# Fitting a helical minibinder to a fungal G10 protein

This site on the fungal G10 protein posed a problem of mixed chemistry. Its nonpolar side chains, which tend to shed water, lay among charged ones, which are costly to bury without a partner. An 82-residue minibinder had to accommodate both.

Target sequence: MPRLLTKRTKAAPEGFEKIKPTLTEFELKLKEVGTEKDSKLSSKANENLWKIMQIHHERSRYVYKLYYKRKLISRELYEWLLKEKYADKHLIAKWRKKGYEKLCCLRCIQAGETNYGNTCICRVPRMQLEADAEKKGLDFTFKQCVHCGCHGCASTD

Starting binder: NFDLDKYFSDIDDPEELRVFKKLKKFFKKYQPSPYLIFLIKQYSSYRRDSRSKYNDEEDKKDYKEFSKSYLKEIEELIKEEQ

In silico complex, binder last:
Amino acid sequence: MPRLLTKRTKAAPEGFEKIKPTLTEFELKLKEVGTEKDSKLSSKANENLWKIMQIHHERSRYVYKLYYKRKLISRELYEWLLKEKYADKHLIAKWRKKGYEKLCCLRCIQAGETNYGNTCICRVPRMQLEADAEKKGLDFTFKQCVHCGCHGCASTD
Amino acid sequence: NFDLDKYFSDIDDPEELRVFKKLKKFFKKYQPSPYLIFLIKQYSSYRRDSRSKYNDEEDKKDYKEFSKSYLKEIEELIKEEQ
């Protein structure tokens, strides 16, 4: 679905041309993962989904920082980017809430998708994981988020 | 072992049901790409929040529009992958 490569872009608001190259790079990366010869092999399927989720996160973070942190794009352009799905409106809304500033993906906080109480284990601060494991007599090692492959996304870490 | 039914629970819209039936037929013959799985998860995430009592009506309307946009992309992608 790389719209920039298919020339499906309609009249974009002022300022889009300055960020279009970066957004095109993200769309090329998405296409590359989705069209690889072995992308459907079961041994590679989870790894490739993680790559897509990570690109989606990075693209959304890019737009989020441009608007909220650096204030380099107008509200009109920002809202247009969200409507056209160049960034995830849902995920960005969470990043603006206390405690969710580094949220890796929405599935980690959605009922039915969590694996550590009300969240996923990647959301738990490292110190809290170690304390819980000691208190309950458990020995575990967290490596990667089941949904997107991140190595931890707690705001206090 | 991707559980397609999990992501299409409680659908009552004719368009959603139509695309869900196409996806079920697709999964019987083809292995879904990782990108297709991503689109299904995006659709489900937005659909779920379009119905959440914790979101205001303006956001719920937007989330429903996003879920429909992802649904259309799903339908287009399975045509390309057959």

Every structure and effect described here came from comparing computed models, not from measurement. Each design introduced swaps into the working design, the best binder found up to that point.

## Helix 3 and the interface margins

The first design combined Y7W and P34L. Tyr7, in helix 1, had rested on the target's Arg107, and Pro34, in helix 3, on its Ser39, Ala45, Asn48 and Leu49. Predicted binding strength was lower than for the working design. Trp7 kept its partner, but Leu34 shifted toward target residues 34 to 38, and the binder's Tyr35 left the target's Ile52. Replacing the small, rigid proline may have unsettled this end of the helix, though neither swap was tested alone.

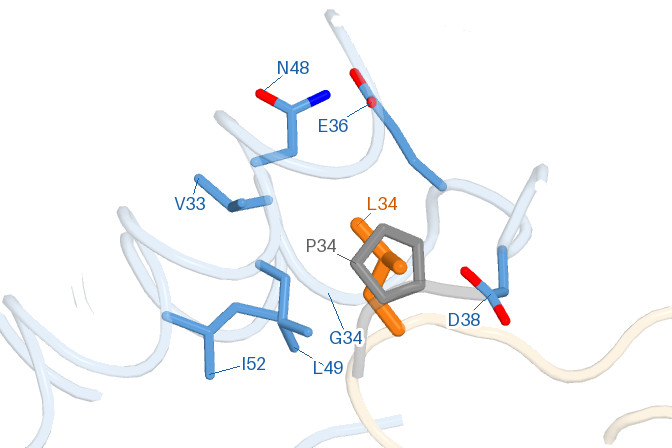
P34L near the target's Glu36, Asp38, Asn48 and Ile52, with the old side chain gray, the new one orange and target residues blue. These views use one predicted model apiece and draw its polar contacts as dashes; a bond that most other predictions lack is treated as absent in the text.

D59A and E76K both lay in helix 4, where Asp59 had grazed the target's Lys89 and Glu76 had no lasting partner. Modelled binding worsened greatly. Neither new residue engaged the target, and the binder's Phe66 lost the target's Lys83 and Lys85. Removing negative charge near a lysine-rich surface may have mattered, but the contacts explained little.

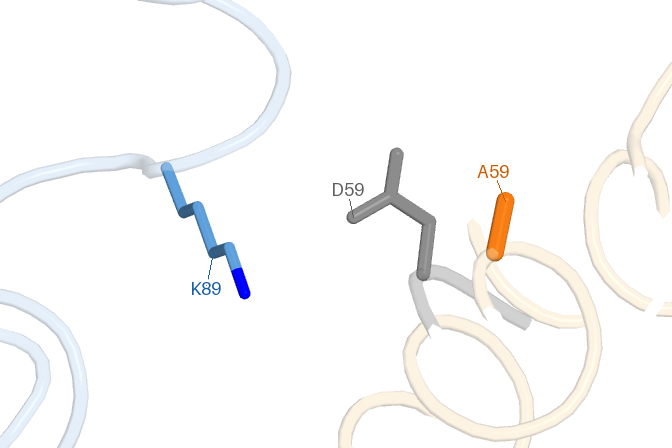
D59A beside the target's Lys89.

Next came Q31K and Q42M. The loop residue Gln31 had leaned on the target's Lys40, while Gln42, in helix 3, had hydrogen-bonded to its Asp88. Against the working design, the pair was predicted to lose by a wide margin. Lys31 found no partner, and Met42 only brushed Asp88. Either the added positive charge near Lys40 or the missing hydrogen bond could have been responsible.

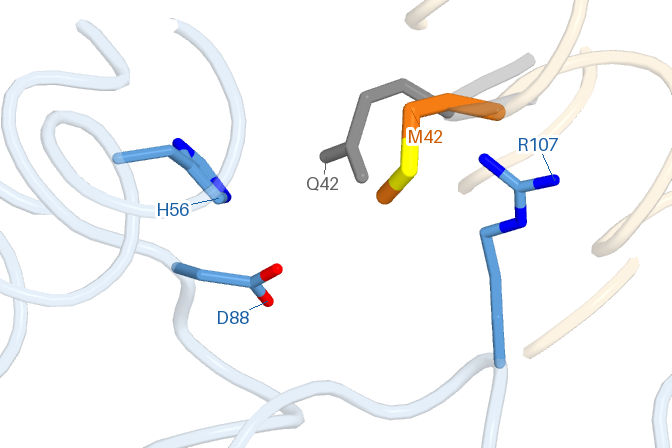
Q42M with the target's His56, Asp88 and Arg107.

E81P replaced a glutamate at the end of helix 4 that had formed a salt bridge with the target's Lys40. The swap strongly disfavored binding in the prediction. No reliable bound arrangement emerged, so new contacts could not be assigned. Proline lacks both the charge and the backbone NH that supports a helix, and either loss may have counted.

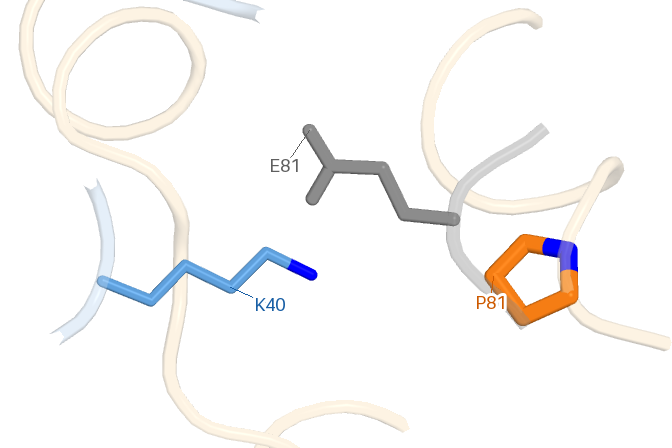
E81P, laid onto the earlier design's pose, near the target's Lys40.

Y35R and Y46R exchanged two helix 3 tyrosines. Tyr35 had covered the target's Met1 and Ile52, and Tyr46 had packed and hydrogen-bonded around its Asp88 and His90. The computed outcome was essentially no change, and the starting binder remained the working design. Arg35 made only glancing contact, but Arg46 formed a salt bridge with Asp88 and a hydrogen bond to His90. These polar interactions may have offset the lost packing.

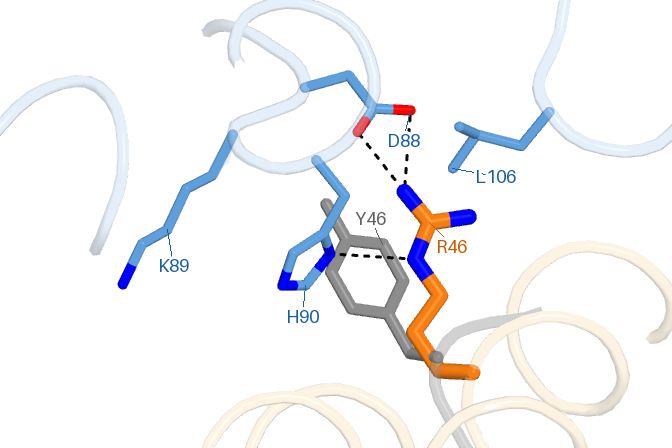
Y46R among the target's Asp88, Lys89 and His90.

E73W altered a helix 4 residue that had paired with the target's Lys85. Predicted binding strength fell below that of the working design. Trp73 lay against the target's Arg3 and Lys85, but packing was apparently a poor substitute for a negative charge beside these basic residues.

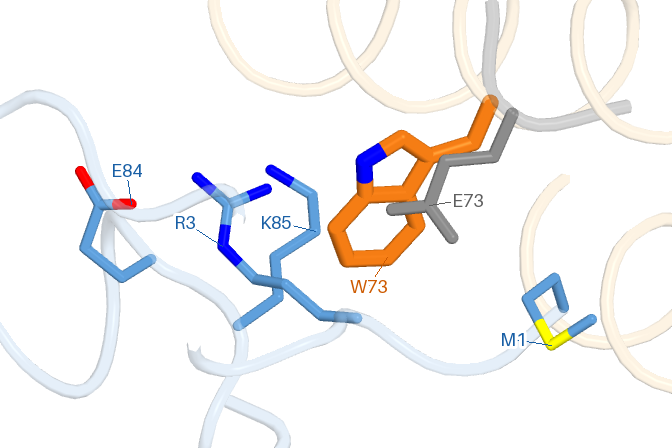
E73W beside the target's Arg3 and Lys85.

Q31L and E81D changed two neighbors of the target's Lys40: Gln31 had packed against it, and Glu81 had paired with its charge. Binding worsened in the model. Leu31 preserved the packing, whereas Asp81 lost the salt bridge. Aspartate, one carbon shorter, probably could not reach, although the leucine may also have contributed.

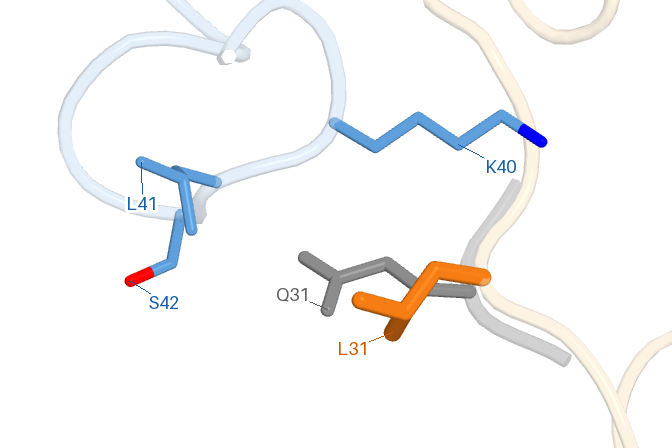
Q31L near the target's Lys40, Leu41 and Ser42.

Q42R, made alone, replaced the glutamine hydrogen-bonded to the target's Asp88. Against the working design, it was predicted to lose heavily. Arg42 did form a salt bridge with Asp88, but the binder's Ser45 lost the target's Gln110, and its Phe66 lost the target's Lys85. This position seemed to need glutamine's size and neutral amide more than an opposite charge.

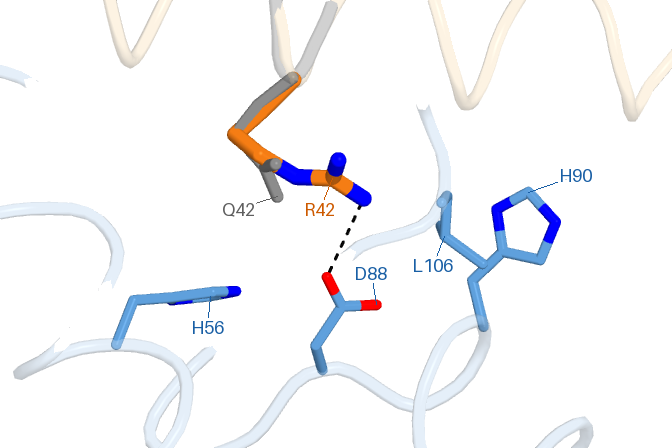
Q42R with the target's His56, Asp88 and His90.

Y35H put a smaller ring where tyrosine had covered the target's Met1 and Ile52. The swap strongly disfavored modelled binding. His35 lost Met1 and scarcely reached Ile52, suggesting that the packing mattered. Arginine had been tolerated here, however, perhaps because Y46R accompanied it.

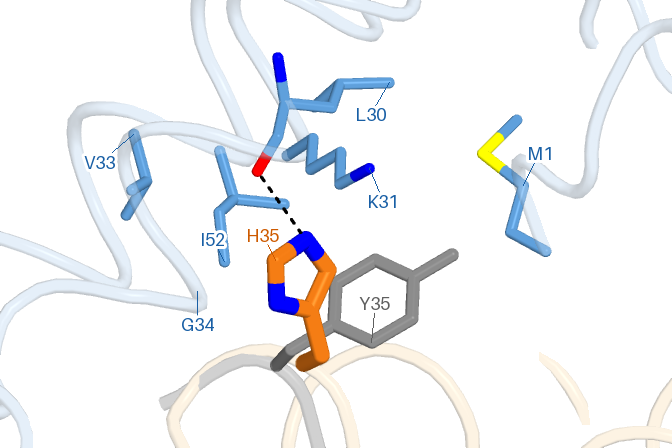
Y35H near the target's Met1 and Ile52.

P34A and E76Q replaced the proline nestled against the target's Ser39, Ala45, Asn48 and Leu49, and a glutamate with no regular partner. The predicted outcome was a loss. Ala34 retained only Asn48 and Leu49, and Gln76 stayed unengaged. As with leucine, giving up proline's shape was a plausible cause, but the swaps could not be separated.

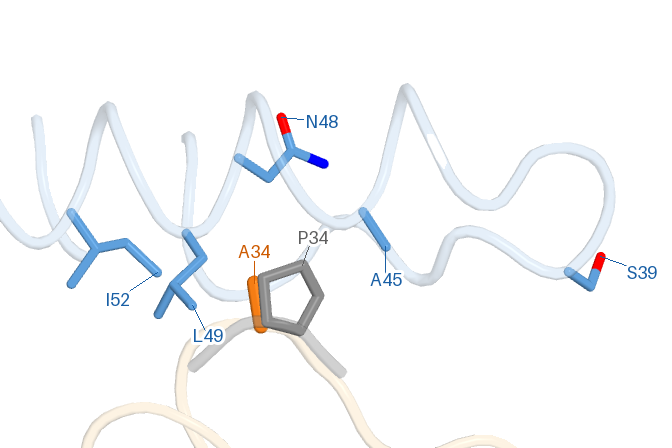
P34A among the target's Ser39, Ala45, Asn48 and Leu49.

## Helix 4 and the patch around the target's Arg107

F66M removed a helix 4 ring that had sat among the target's Leu82, Lys83, Lys85 and Lys89. Computed binding strength was lower than for the working design. Met66 held only Lys85. A broad, flat ring probably covered the leucine and the lysines' hydrocarbon stems better than a thin, flexible chain could.

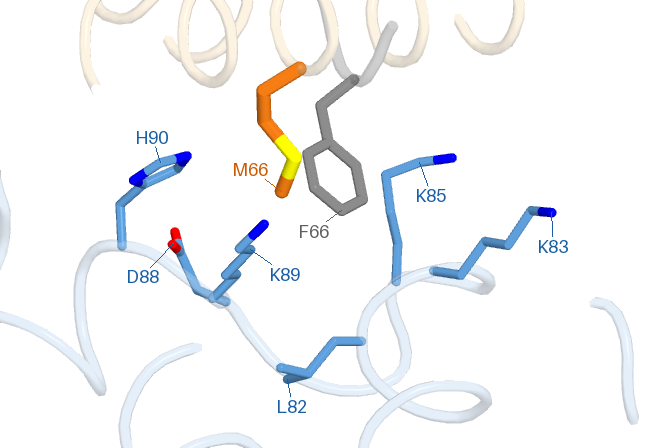
F66M among the target's Leu82, Lys83, Lys85 and Lys89.

S45V and E73D came together. Ser45, in helix 3, had hydrogen-bonded to the target's Gln110, and Glu73 had paired with its Lys85. Predicted binding improved, and this became the working design. Val45 packed against the target's Leu106, while Asp73 formed salt bridges with both its Arg3 and Lys85. A new nonpolar contact and a better-placed carboxylate were both plausible gains, and neither could claim the credit alone.

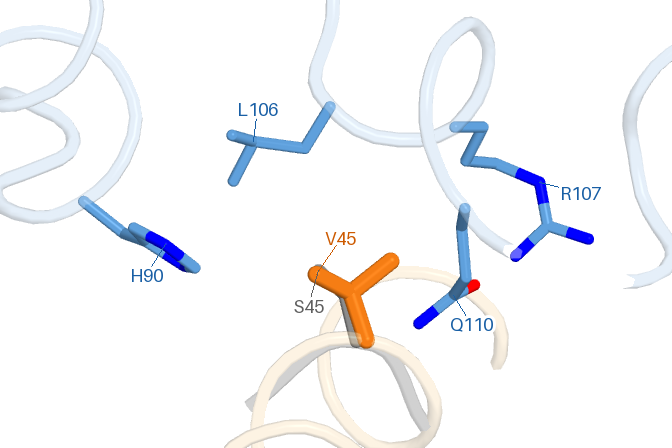
S45V with the target's Leu106, Arg107 and Gln110.

Y7R and D62S followed on that background. Tyr7 now hydrogen-bonded to the target's Arg107, and Asp62, in helix 4, formed a salt bridge with its Lys89. The pair was predicted to roughly tie with the working design and was not kept. Arg7 paired with the target's Glu113 but sat near the like charge of Arg107, while Ser62 hydrogen-bonded to Lys89. Gains and losses may have cancelled.

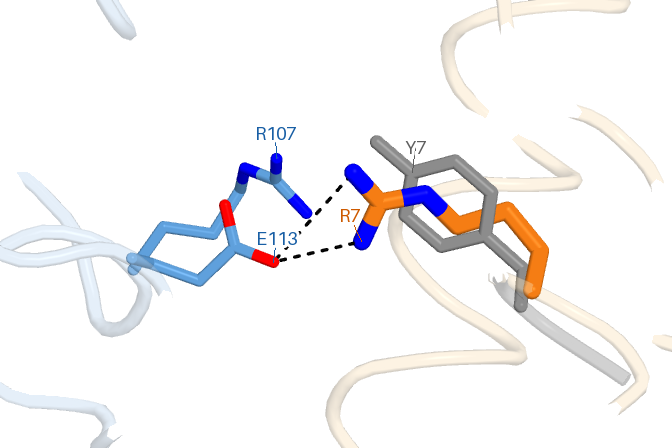
Y7R beside the target's Arg107 and Glu113.

I37V trimmed a helix 3 side chain that had rested on the target's Leu49. Its influence on modelled binding was about neutral, so isoleucine stayed. Val37 still reached Leu49, suggesting that the extra carbon had contributed little.

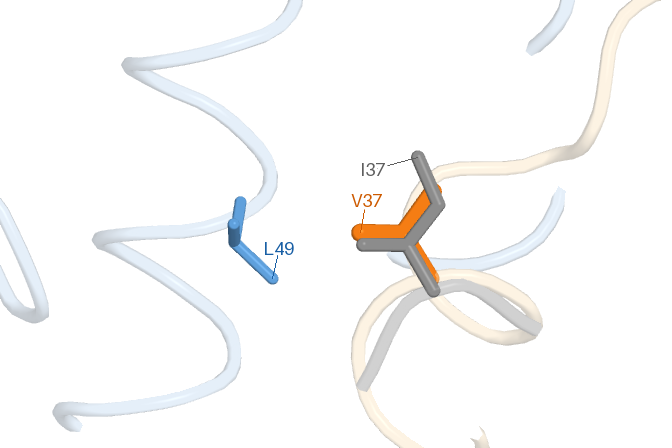
I37V against the target's Leu49.

E76R and E80K reversed two charges late in helix 4, where Glu76 had skimmed the target's Arg3 and Glu80 its Met1. The computed outcome was no real change, and neither swap was retained. Arg76 lay near the like charge of Arg3, and Lys80 had no stable partner. Both positions seemed peripheral here, which cautioned against blaming position 76 for the earlier losses.

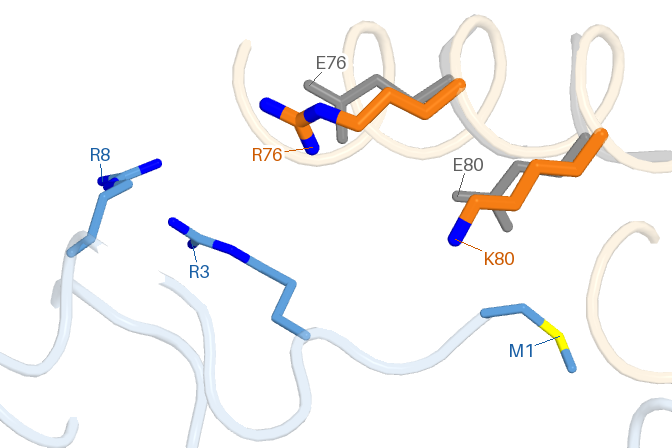
E76R and E80K near the target's Met1, Arg3 and Arg8.

Y70W enlarged a helix 4 ring that had packed against the target's Lys85. Predicted binding strength was below that of the working design. Trp70 kept that contact, but the binder's Tyr46 and Asp49 lost part of their hold on the target's Asp88 and His90. The bulkier ring may have nudged helix 3 out of position.

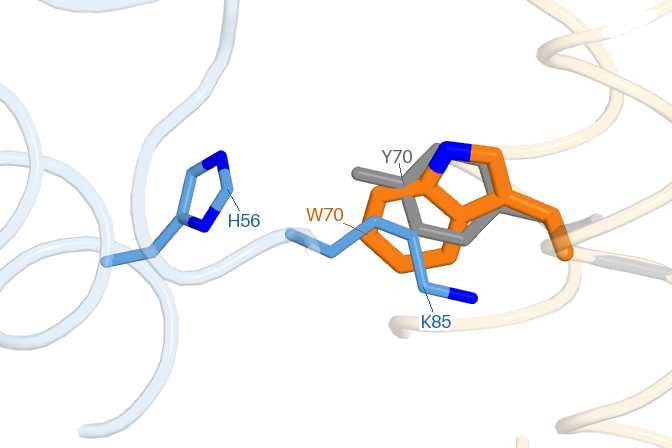
Y70W with the target's His56 and Lys85.

## The middle and start of helix 3

Y35K and Q42N replaced the tyrosine then touching the target's Met1, Pro2, Gly34 and Ile52, and the glutamine bonded to its Asp88. Modelled binding worsened sharply. Lys35 still reached Met1 and Ile52 and bonded to the backbone of the target's Lys31 and Val33, but Asn42 barely reached Asp88. The shorter amide was a likely cause, consistent with the other swaps at position 42, though the lysine could have shared the blame.

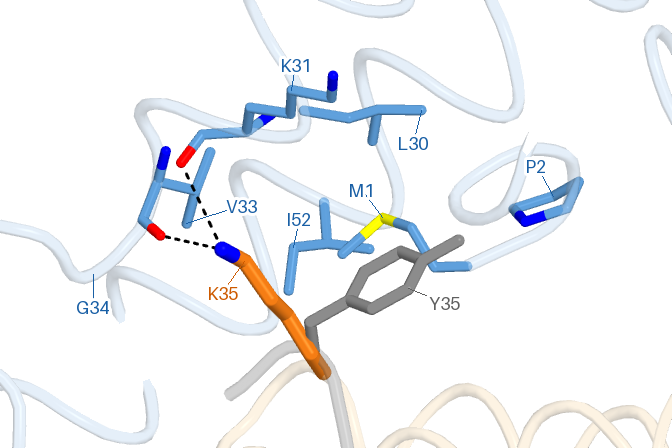
Y35K among the target's Met1, Lys31, Val33 and Ile52.

K41L changed a helix 3 lysine that had packed against the target's Leu49 and Arg107, with its charge close to the arginine's. It was predicted to win against the working design, and it was kept. Leu41 preserved both packing contacts without the charge, and the binder's Val45 now also touched the target's Gln110. Relief of repulsion was the likely reason, since leucine supplied a hydrocarbon surface without lysine's positive tip.

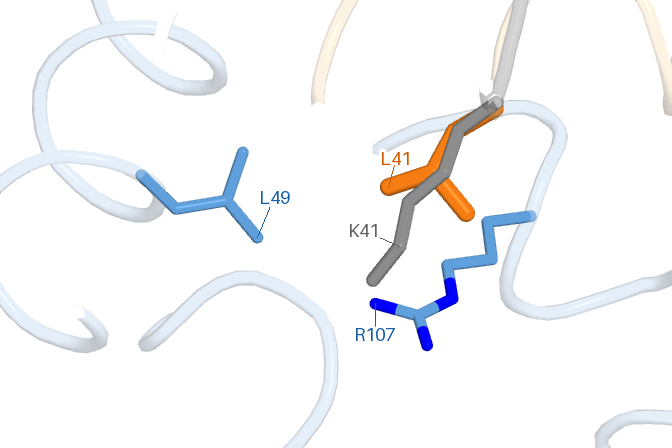
K41L with the target's Leu49 and Arg107.

## The interface as a whole

The best design overall carried K41L, S45V and E73D. It was predicted to bind better than the starting binder, and its interface was modelled with confidence.

Final binder: NFDLDKYFSDIDDPEELRVFKKLKKFFKKYQPSPYLIFLILQYSVYRRDSRSKYNDEEDKKDYKEFSKSYLKDIEELIKEEQ

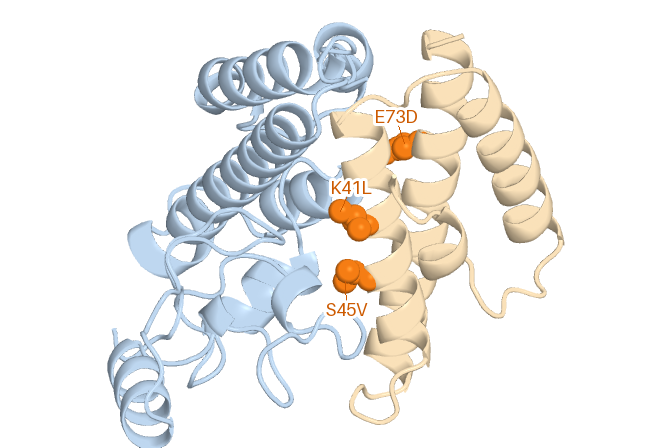
The whole final complex, with the target pale blue, the binder pale orange and the side chains that differ from the start as orange spheres.

Along helix 3, the predictions favored nonpolar side chains facing the target's Leu49, Ile52 and Leu106: isoleucine or valine at 37, leucine at 41 and, less certainly, valine at 45. Pro34, Tyr35 and the untested Phe38 completed that surface. The target's Asp88 was best served by glutamine at 42, since every design that replaced it fared far worse. Tyr46 also engaged Asp88 and the target's His90, though arginine was tolerated there in a paired swap.

Along helix 4, the predictions favored Phe66 and Tyr70 against the target's lysine stems, with carboxylates placed to meet its basic groups. Aspartate at 73 reached the target's Arg3 and Lys85. Glutamate remained the preferred residue at 81, although its salt bridge to the target's Lys40 was not evident in the final model.

The models argued against a positive charge at 41, arginine at 42, histidine at 35, methionine at 66, tryptophan at 70 or 73, and proline at 81. Overall, they favored close-fitting hydrocarbon on the target's nonpolar patches and polar groups of just the length needed to reach its charges.